The target is a DUF5655 domain-containing protein from Bacteroidota.

Target sequence: MEQHFERKPVGKKLYEKLKAQMEHDLGQLRVESLECCIHFVSTFTFAAVKILKDKVRVDFSLARQLAHPRVSRAVKMSSHRYLYFVEITKEEDIDQELMEWIREARDKKKKHVISNE

Starting binder sequence: MIEYEYGEFKIKAYKTSKNKVVFEVYDEDGNLIFVIVNLGKKKEPNFVFYLPSEEIKDKKSYKEFMKVYDRVYELYDEFEDEFVRIFINMLD

Folding the sequences together gives this model.
């Protein structure tokens, strides 16, 4: 975990704020620190974070198109699934809009065959 | 090298030469289920999907093989999301 923050005090502060907001809005989080990045996991990864020098980049997958200026990169995976990247450069970027996108990504992976009849 | 649990599976992801990433998925018993390999360049990737299902067919009844195939198909999106996420984050 600490390797992600080495010589990145701005990124560390932004990450800690992001994680705290996610815990507040989404509840208790399972976090996995990988060599490349930090993953937030339900059954499967619903969001991940890379700590950069002066920013934090968050990614999440949605089952819809999202045409929004905050999206720095989008990867089309299949006809209906997209991986989006959003950059956080200041604490104000950690807002309700971002939390709802992350919540949508988590909820997309959460259910399936529960509803029938 | 990245090695971690992902749902009921184990994932290994590692760079080989020249910014190539290999992504391996194993079941709980340590059987290799599938591999995604980039045979191209960083700017012009060429992802090849490898299923070792031929070994499974040789060792299992048809019914057991179809269960493995169905399980892999059911989770393909989750693995694809994970591979692309890791590929981008490892190379950036």
């Amino acid at each position: 975990m600490e390797q992600h923050f080495e010589r990145k005090p701005v990124g560390k502060k932004l990450y800690e704020k992001l994680k705290a907001q996610m815990e507040h809005d989404l509840g208790q989080l399972r976090v996995e620190s990988l060599e490349c990045c930090i993953h937030f996991v339900s059954t499967f990864t619903f969001a991940a974070v890379k700590i950069l020098k002066d920013k934090v980049r968050v990614d999440f997958s949605l089952a819809r198109q999202l045409a929004h200026p905050r999206v720095s990169r989008a990867v089309k995976m299949s006809s209906h699934r997209y991986l989006y990247f959003v950059e956080i450069t200041k604490e104000e970027d950690i807002d309700q809009e971002l939390m709802e996108w992350i919540r949508e990504a988590r909820d997309k992976k959460k259910k399936h065959v529960i509803s029938n009849e | 090298m990245i090695e971690y649990e992902y749902g009921e599976f184990k994932i290994k992801a590692y760079k080989t030469s020249k910014n190539k990433v290999v992504f391996e998925v194993y079941d709980e018993d340590g059987n290799l289920i599938f591999v995604i390999v980039n045979l191209g360049k960083k700017k012009e990737p060429n992802f090849v999907f490898y299923l070792p299902s031929e070994e499974i067919k040789d060792k299992k009844s048809y019914k057991e093989f179809m269960k493995v195939y169905d399980r892999v198909y059911e989770l393909y999106d989750e693995f694809e999301d994970e591979f692309v996420r890791i590929f981008i984050n490892m190379l950036d």

All structures and binding effects described here are computational predictions, not experimental measurements.

The first design puts Asp81Gln into helix 1 of the binder and is predicted to destabilize the complex. Asp81 forms salt bridges with the target's Arg81 and Lys109, hydrogen-bonds to its Ser61 and packs against its Met77 and Arg81. Glutamine keeps the Ser61 and Met77 contacts and hydrogen-bonds to Arg81, but cannot form salt bridges. The binder's neighboring acidic residues also rearrange around the target's Arg81, so the longer side chain may fit this spot less well. The starting binder remains the incumbent, the best design so far, on which each new substitution is made and judged.

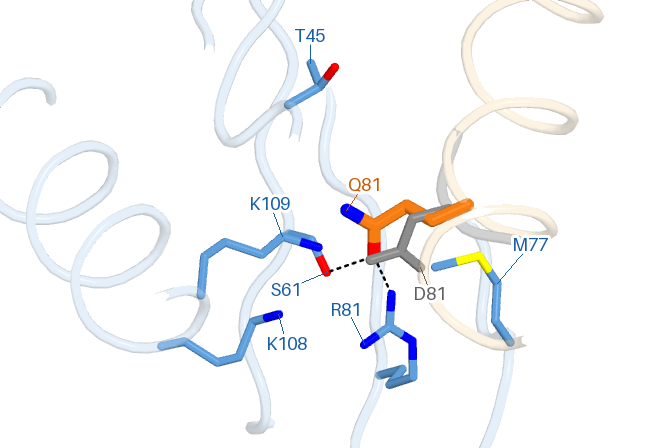
Asp81Gln, with the old side chain in gray, the new one in orange and target residues, including Ser61, Met77, Arg81 and Lys109, in blue. Here and below, any dashes link polar atoms that lie close in one sampled model; the text follows the consensus of the predictions, so the two can differ.

Glu5Arg, in the binder's first strand, leaves predicted binding about the same. Glu5 has no steady contact with the target, and arginine only grazes the target's Glu32. Reversing a charge probably matters little so far to the side of the interface. The substitution is not kept.

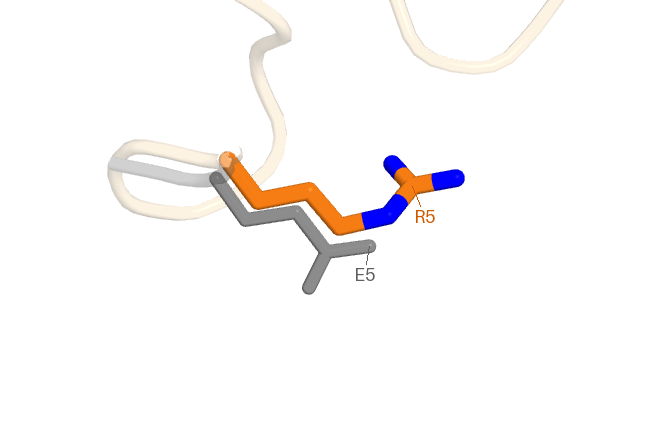
Glu5Arg, with no target residue near enough to be drawn.

With Glu80Phe, in helix 1, the modelled interface deteriorates sharply. Glu80 lies against the target's Met77 and forms a salt bridge with its Arg81. The phenylalanine design cannot be placed reliably on the target, so its contacts are unknown. A rigid, bulky ring may be hard to accommodate beside these two residues. The incumbent stays.

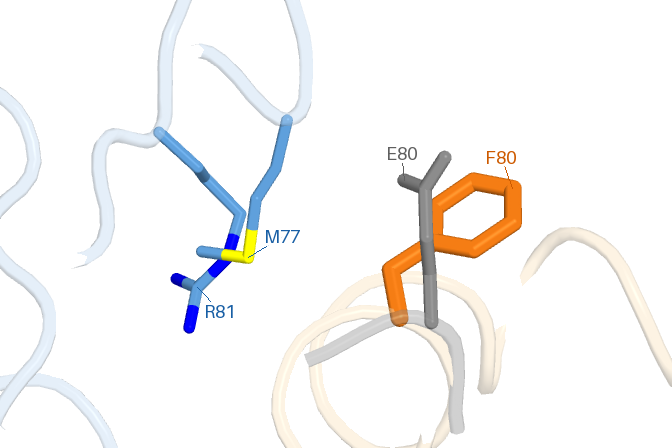
Glu80Phe beside the target's Met77 and Arg81.

Asp81Ser makes no appreciable difference to the modelled interaction. Serine packs against the target's Met77 and hydrogen-bonds to its Arg81, giving up aspartate's salt bridges and the bond to the target's Ser61. Since a small neutral residue is tolerated where glutamine is not, size seems to matter more here than charge. With nothing gained, Asp81 is retained.

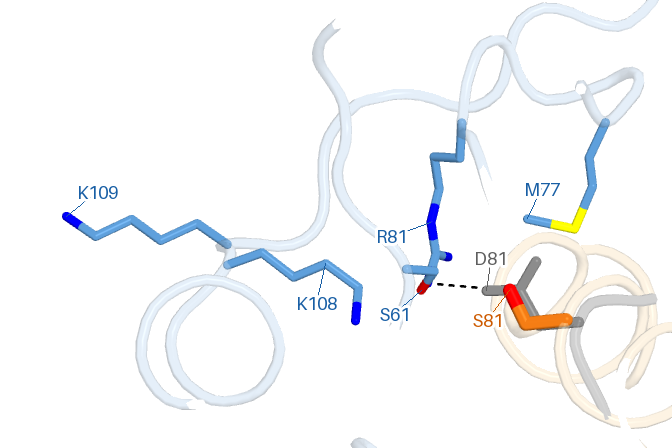
Asp81Ser among the target's Ser61, Met77, Arg81, Lys108 and Lys109.

Asn89Gln, also in helix 1, gives a far poorer predicted binder. Asn89 packs against the target's Cys36, Cys37 and Lys50. It hydrogen-bonds to the target's Arg57 and Asp59, and through its backbone to Lys50. Glutamine offers the same amide one carbon farther out, yet the model finds no dependable binding arrangement. Hydrogen bonds are sensitive to distance and angle, and this network probably needs asparagine's shorter reach. The design is discarded.

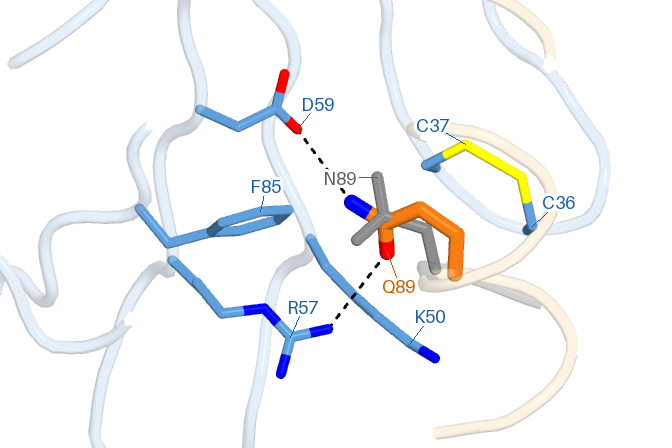
Asn89Gln with the target's Cys36, Cys37, Lys50, Arg57, Asp59 and Phe85.

When Tyr4Phe is made in the first strand, the modelled interaction gets weaker. Tyr4 rests on the target's Leu34, whereas phenylalanine finds no steady partner. The binder's nearby Tyr6 also loses its hold on the target's Phe44 and Thr45. Removing a hydroxyl may shift how this strand sits, although the contacts do not show why. Tyr4 stays.

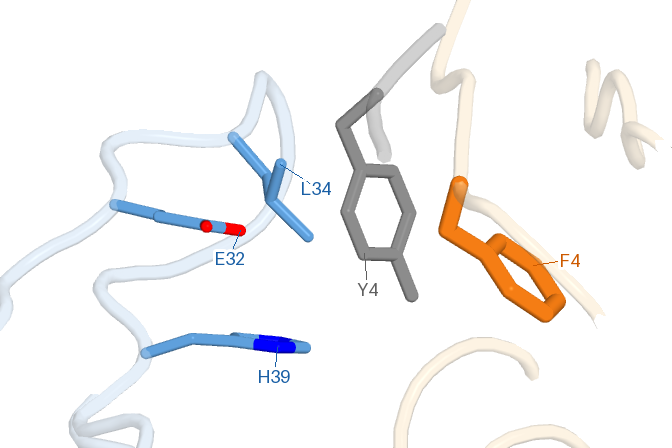
Tyr4Phe near the target's Glu32, Leu34 and His39.

Glu5His is predicted neither to stabilize nor to destabilize the complex. Like the glutamate it replaces, histidine makes no lasting contact with the target, so its ability to donate or accept hydrogen bonds goes unused at the interface. The incumbent is unchanged.

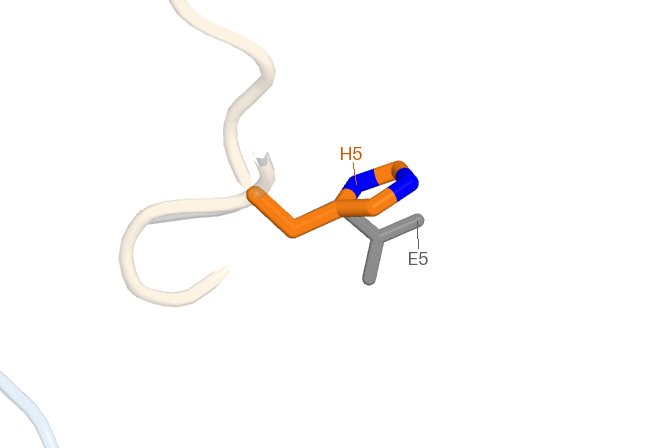
Glu5His, with no target residue in drawing range.

The Asp81Tyr design is a poorer predicted binder than the incumbent. Tyrosine reaches across the target's Thr45, Phe60, Ser61, Met77 and Leu83 and hydrogen-bonds to its Asp59, while aspartate's salt bridges and hydrogen bond to Ser61 disappear. Touching more of the target is therefore no guarantee of improvement. Together with glutamine and serine, this suggests that position 81 suits a short side chain. Tyrosine is not adopted.

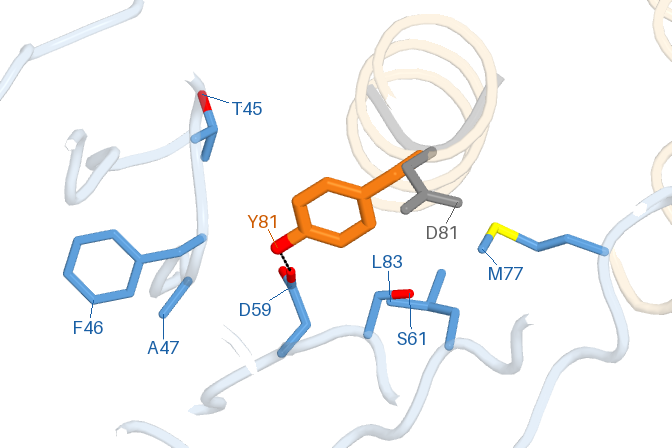
Asp81Tyr with target residues including Thr45, Asp59, Ser61, Met77 and Leu83.

Asp92Asn, at the binder's C-terminus, is predicted to destabilize the complex. Aspartate packs against the target's Arg57 and forms a salt bridge with it. Asparagine only brushes the target's Lys50, Leu52, Arg57 and Arg73. Because the two side chains have nearly the same shape, the likely cause is the loss of negative charge beside a basic patch. Asp92 remains.

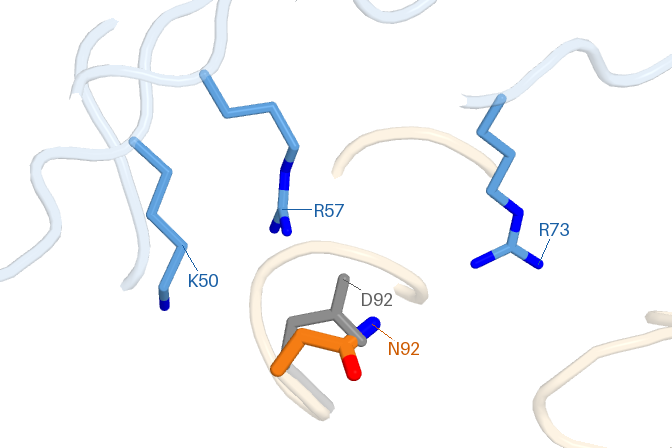
Asp92Asn facing the target's Lys50, Arg57 and Arg73.

With Glu5Phe, the modelled interface is essentially as good as before. Where glutamate has no steady partner, the ring makes only a glancing contact with the target's Glu32. A hydrophobic side chain generally helps when it can be buried, and the target seems to offer it no such surface here. It is not carried forward.

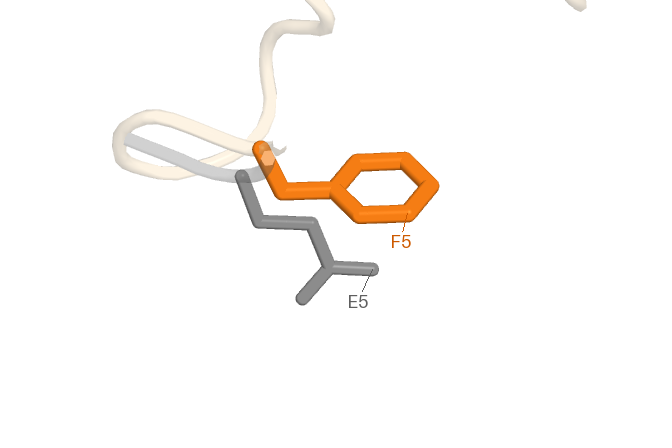
Glu5Phe, with no target residue close enough to show.

Glu5Asp has no clear effect on predicted binding. It keeps the charge and shortens the side chain, and neither residue engages the target steadily. Acidic, basic and aromatic residues all fare alike at position 5, which suggests that it contributes little to recognition. The incumbent stands.

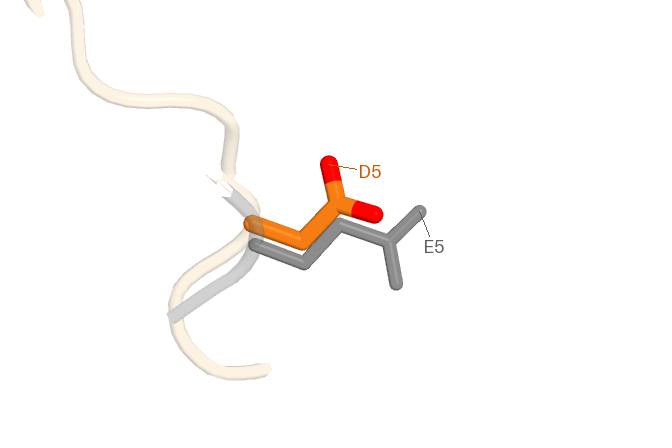
Glu5Asp, with no target residue nearby to draw.

Asn89Phe is predicted to destabilize the complex severely. The ring cannot reproduce asparagine's hydrogen bonds to the target's Arg57 and Asp59, and no trustworthy model of the complex emerges. Both replacements tried here are larger than asparagine, consistent with a snug polar site that needs a short amide. Asn89 is retained.

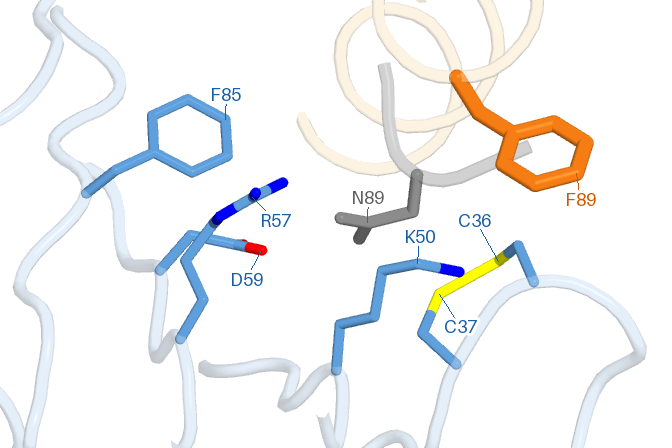
Asn89Phe amid the target's Cys36, Cys37, Lys50, Arg57, Asp59 and Phe85.

With Glu78Ala, in helix 1, the modelled interaction gets much weaker. Glu78 packs against the target's Phe44, a reminder that a charged side chain can also supply surface for an aromatic ring to rest on. The alanine design has no well-defined placement on the target. Lost packing may contribute, but it hardly explains so large an effect. The substitution is dropped.

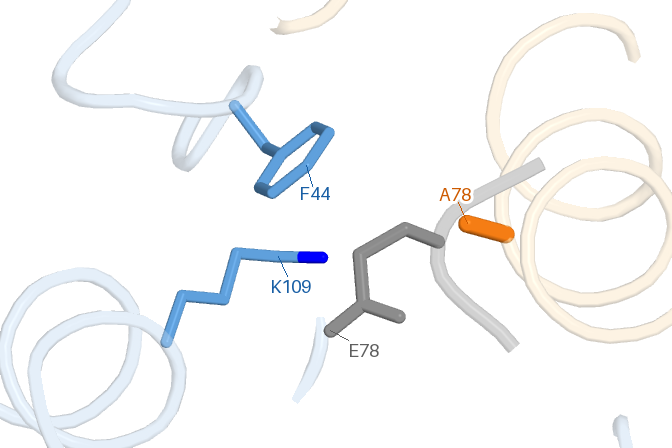
Glu78Ala, with the variant laid onto the incumbent's pose, near the target's Phe44 and Lys109.

Arg85Asn, in the same helix, yields a much poorer predicted binder. Arg85 stretches along the target's His39, Thr45, Ala48 and Leu83 and forms a salt bridge with its Asp59. With asparagine, the binder's position on the target becomes uncertain. A short, neutral side chain presumably replaces neither arginine's reach nor its charged tip. The incumbent is kept.

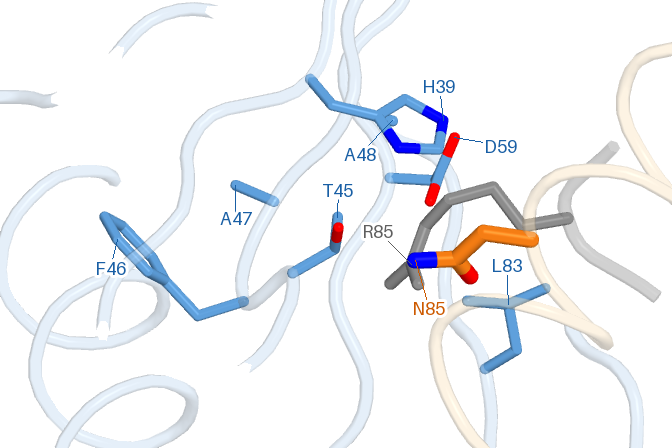
Arg85Asn with target residues including His39, Thr45, Ala48, Asp59 and Leu83.

On making Arg85Lys, the modelled interface deteriorates greatly. Lysine preserves the positive charge that pairs with the target's Asp59, yet no convincing bound arrangement is found. Charge alone appears insufficient. Arginine's flat guanidinium group can pack against neighbors and donate hydrogen bonds in a geometry that neither lysine nor asparagine matches, which may be what the site requires. Arg85 stays.

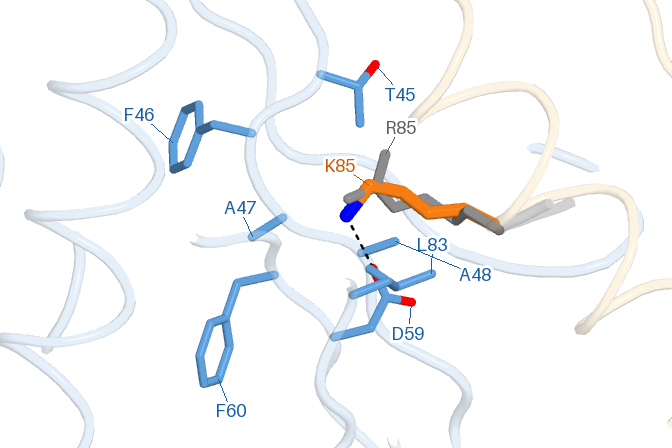
Arg85Lys with target residues including Thr45, Ala48, Asp59 and Leu83.

Gly7Leu, in the loop after the first strand, is predicted to stabilize the complex. Glycine has no side chain and only skims the target's Thr43 and Phe44, whereas leucine packs against Phe44. Elsewhere, the binder's Ile86 gains contact with the target's Leu34, and its Tyr6 stops packing on the target's Thr45. The benefit probably comes from covering more of the Phe44 ring with a nonpolar side chain. This design becomes the incumbent.

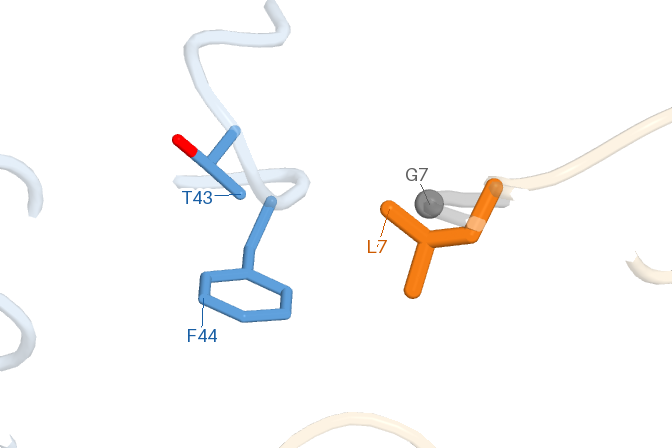
Gly7Leu next to the target's Thr43 and Phe44.

Ile88Leu, made in helix 1 of the new incumbent, is a far poorer predicted binder. Ile88 sits against the target's Arg73, Val75 and Phe85, while the leucine design cannot be positioned with confidence. The two residues have the same size and similar hydrophobicity but branch at different carbons, so the patch may depend on isoleucine's particular shape. Ile88 is kept.

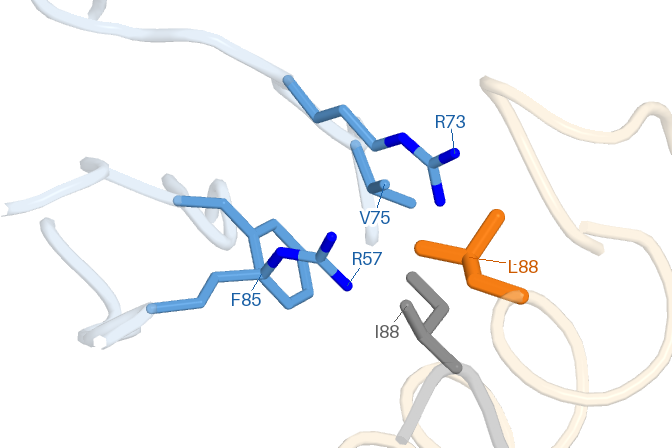
Ile88Leu with the target's Arg57, Arg73, Val75 and Phe85.

Glu80Val leaves the modelled interaction about as strong as the incumbent's. Valine gives up the salt bridge to the target's Arg81 and has only slight contact with its Met77. Meanwhile, the binder's Asp92 gains a salt bridge to the target's Arg73, which may compensate. Glu80's charge thus looks dispensable, pointing to bulk as the more likely problem with phenylalanine. Valine is not carried forward.

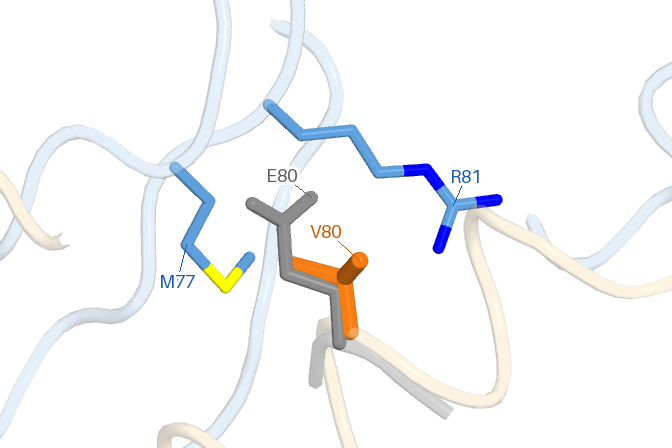
Glu80Val beside the target's Met77 and Arg81.

With Val84Ala, in helix 1, the modelled interface improves. Valine packs against the target's Val75, Met77 and Leu83, and alanine keeps only the Met77 contact. However, a binder loop now engages the target: Lys43 forms a backbone-to-backbone hydrogen bond with the target's Lys76, Glu44 packs against that lysine, and Pro45 meets the target's Met77. The binder's Glu80 and Asp81 no longer pack on Met77. The smaller side chain may let this edge of the target settle against the loop, and alanine also suits a helix better than valine does. The substitution is kept.

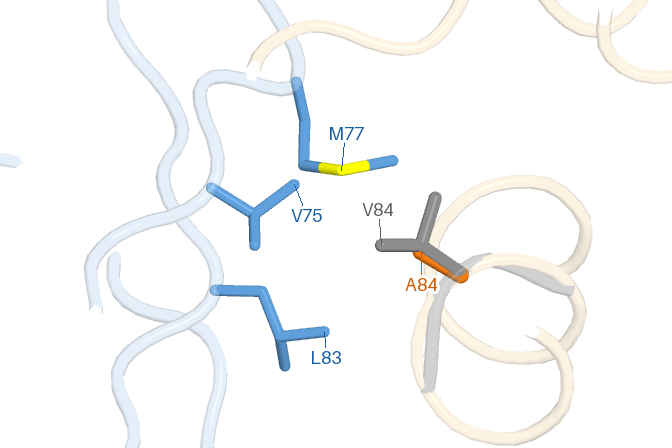
Val84Ala facing the target's Val75, Met77 and Leu83.

The best design overall is Gly7Leu/Val84Ala. It is a far better predicted binder than the starting sequence, and its interface is modelled with confidence.

Final binder sequence: MIEYEYLEFKIKAYKTSKNKVVFEVYDEDGNLIFVIVNLGKKKEPNFVFYLPSEEIKDKKSYKEFMKVYDRVYELYDEFEDEFARIFINMLD

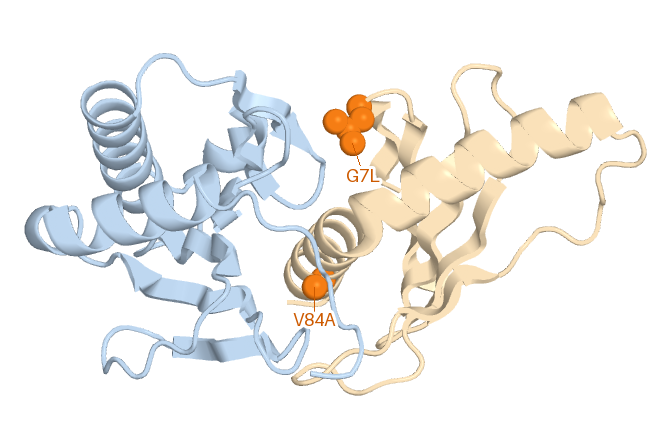
The final complex, with the target in pale blue, the binder in pale orange and the side chains that differ from the start as orange spheres.

For this target, the predictions favor a binder whose helix presents precisely shaped side chains to the target's strands. They call for arginine at binder position 85, paired with the target's Asp59, asparagine at 89, bonded to its Arg57 and Asp59, and isoleucine at 88, against its Val75 and Phe85. Even the conservative replacements lysine, glutamine and leucine, respectively, are predicted to be very costly. Glutamate is favored at binder position 78, against the target's Phe44, and a negative charge at 92, beside its Arg57 and Arg73.

Around this core, the models favor nonpolar cover for the target's Phe44, where the binder's Leu7 joins its Tyr6 and Leu75, and tyrosine at binder position 4, on the target's Leu34. Near the target's Met77 they prefer little bulk: alanine at binder position 84, with the loop at 43 to 45 close against the target, and a short residue such as aspartate or serine at 81. Glutamine or tyrosine at 81 and phenylalanine at 80 are best avoided. Binder position 5 accepts every residue tried and offers no predicted gain.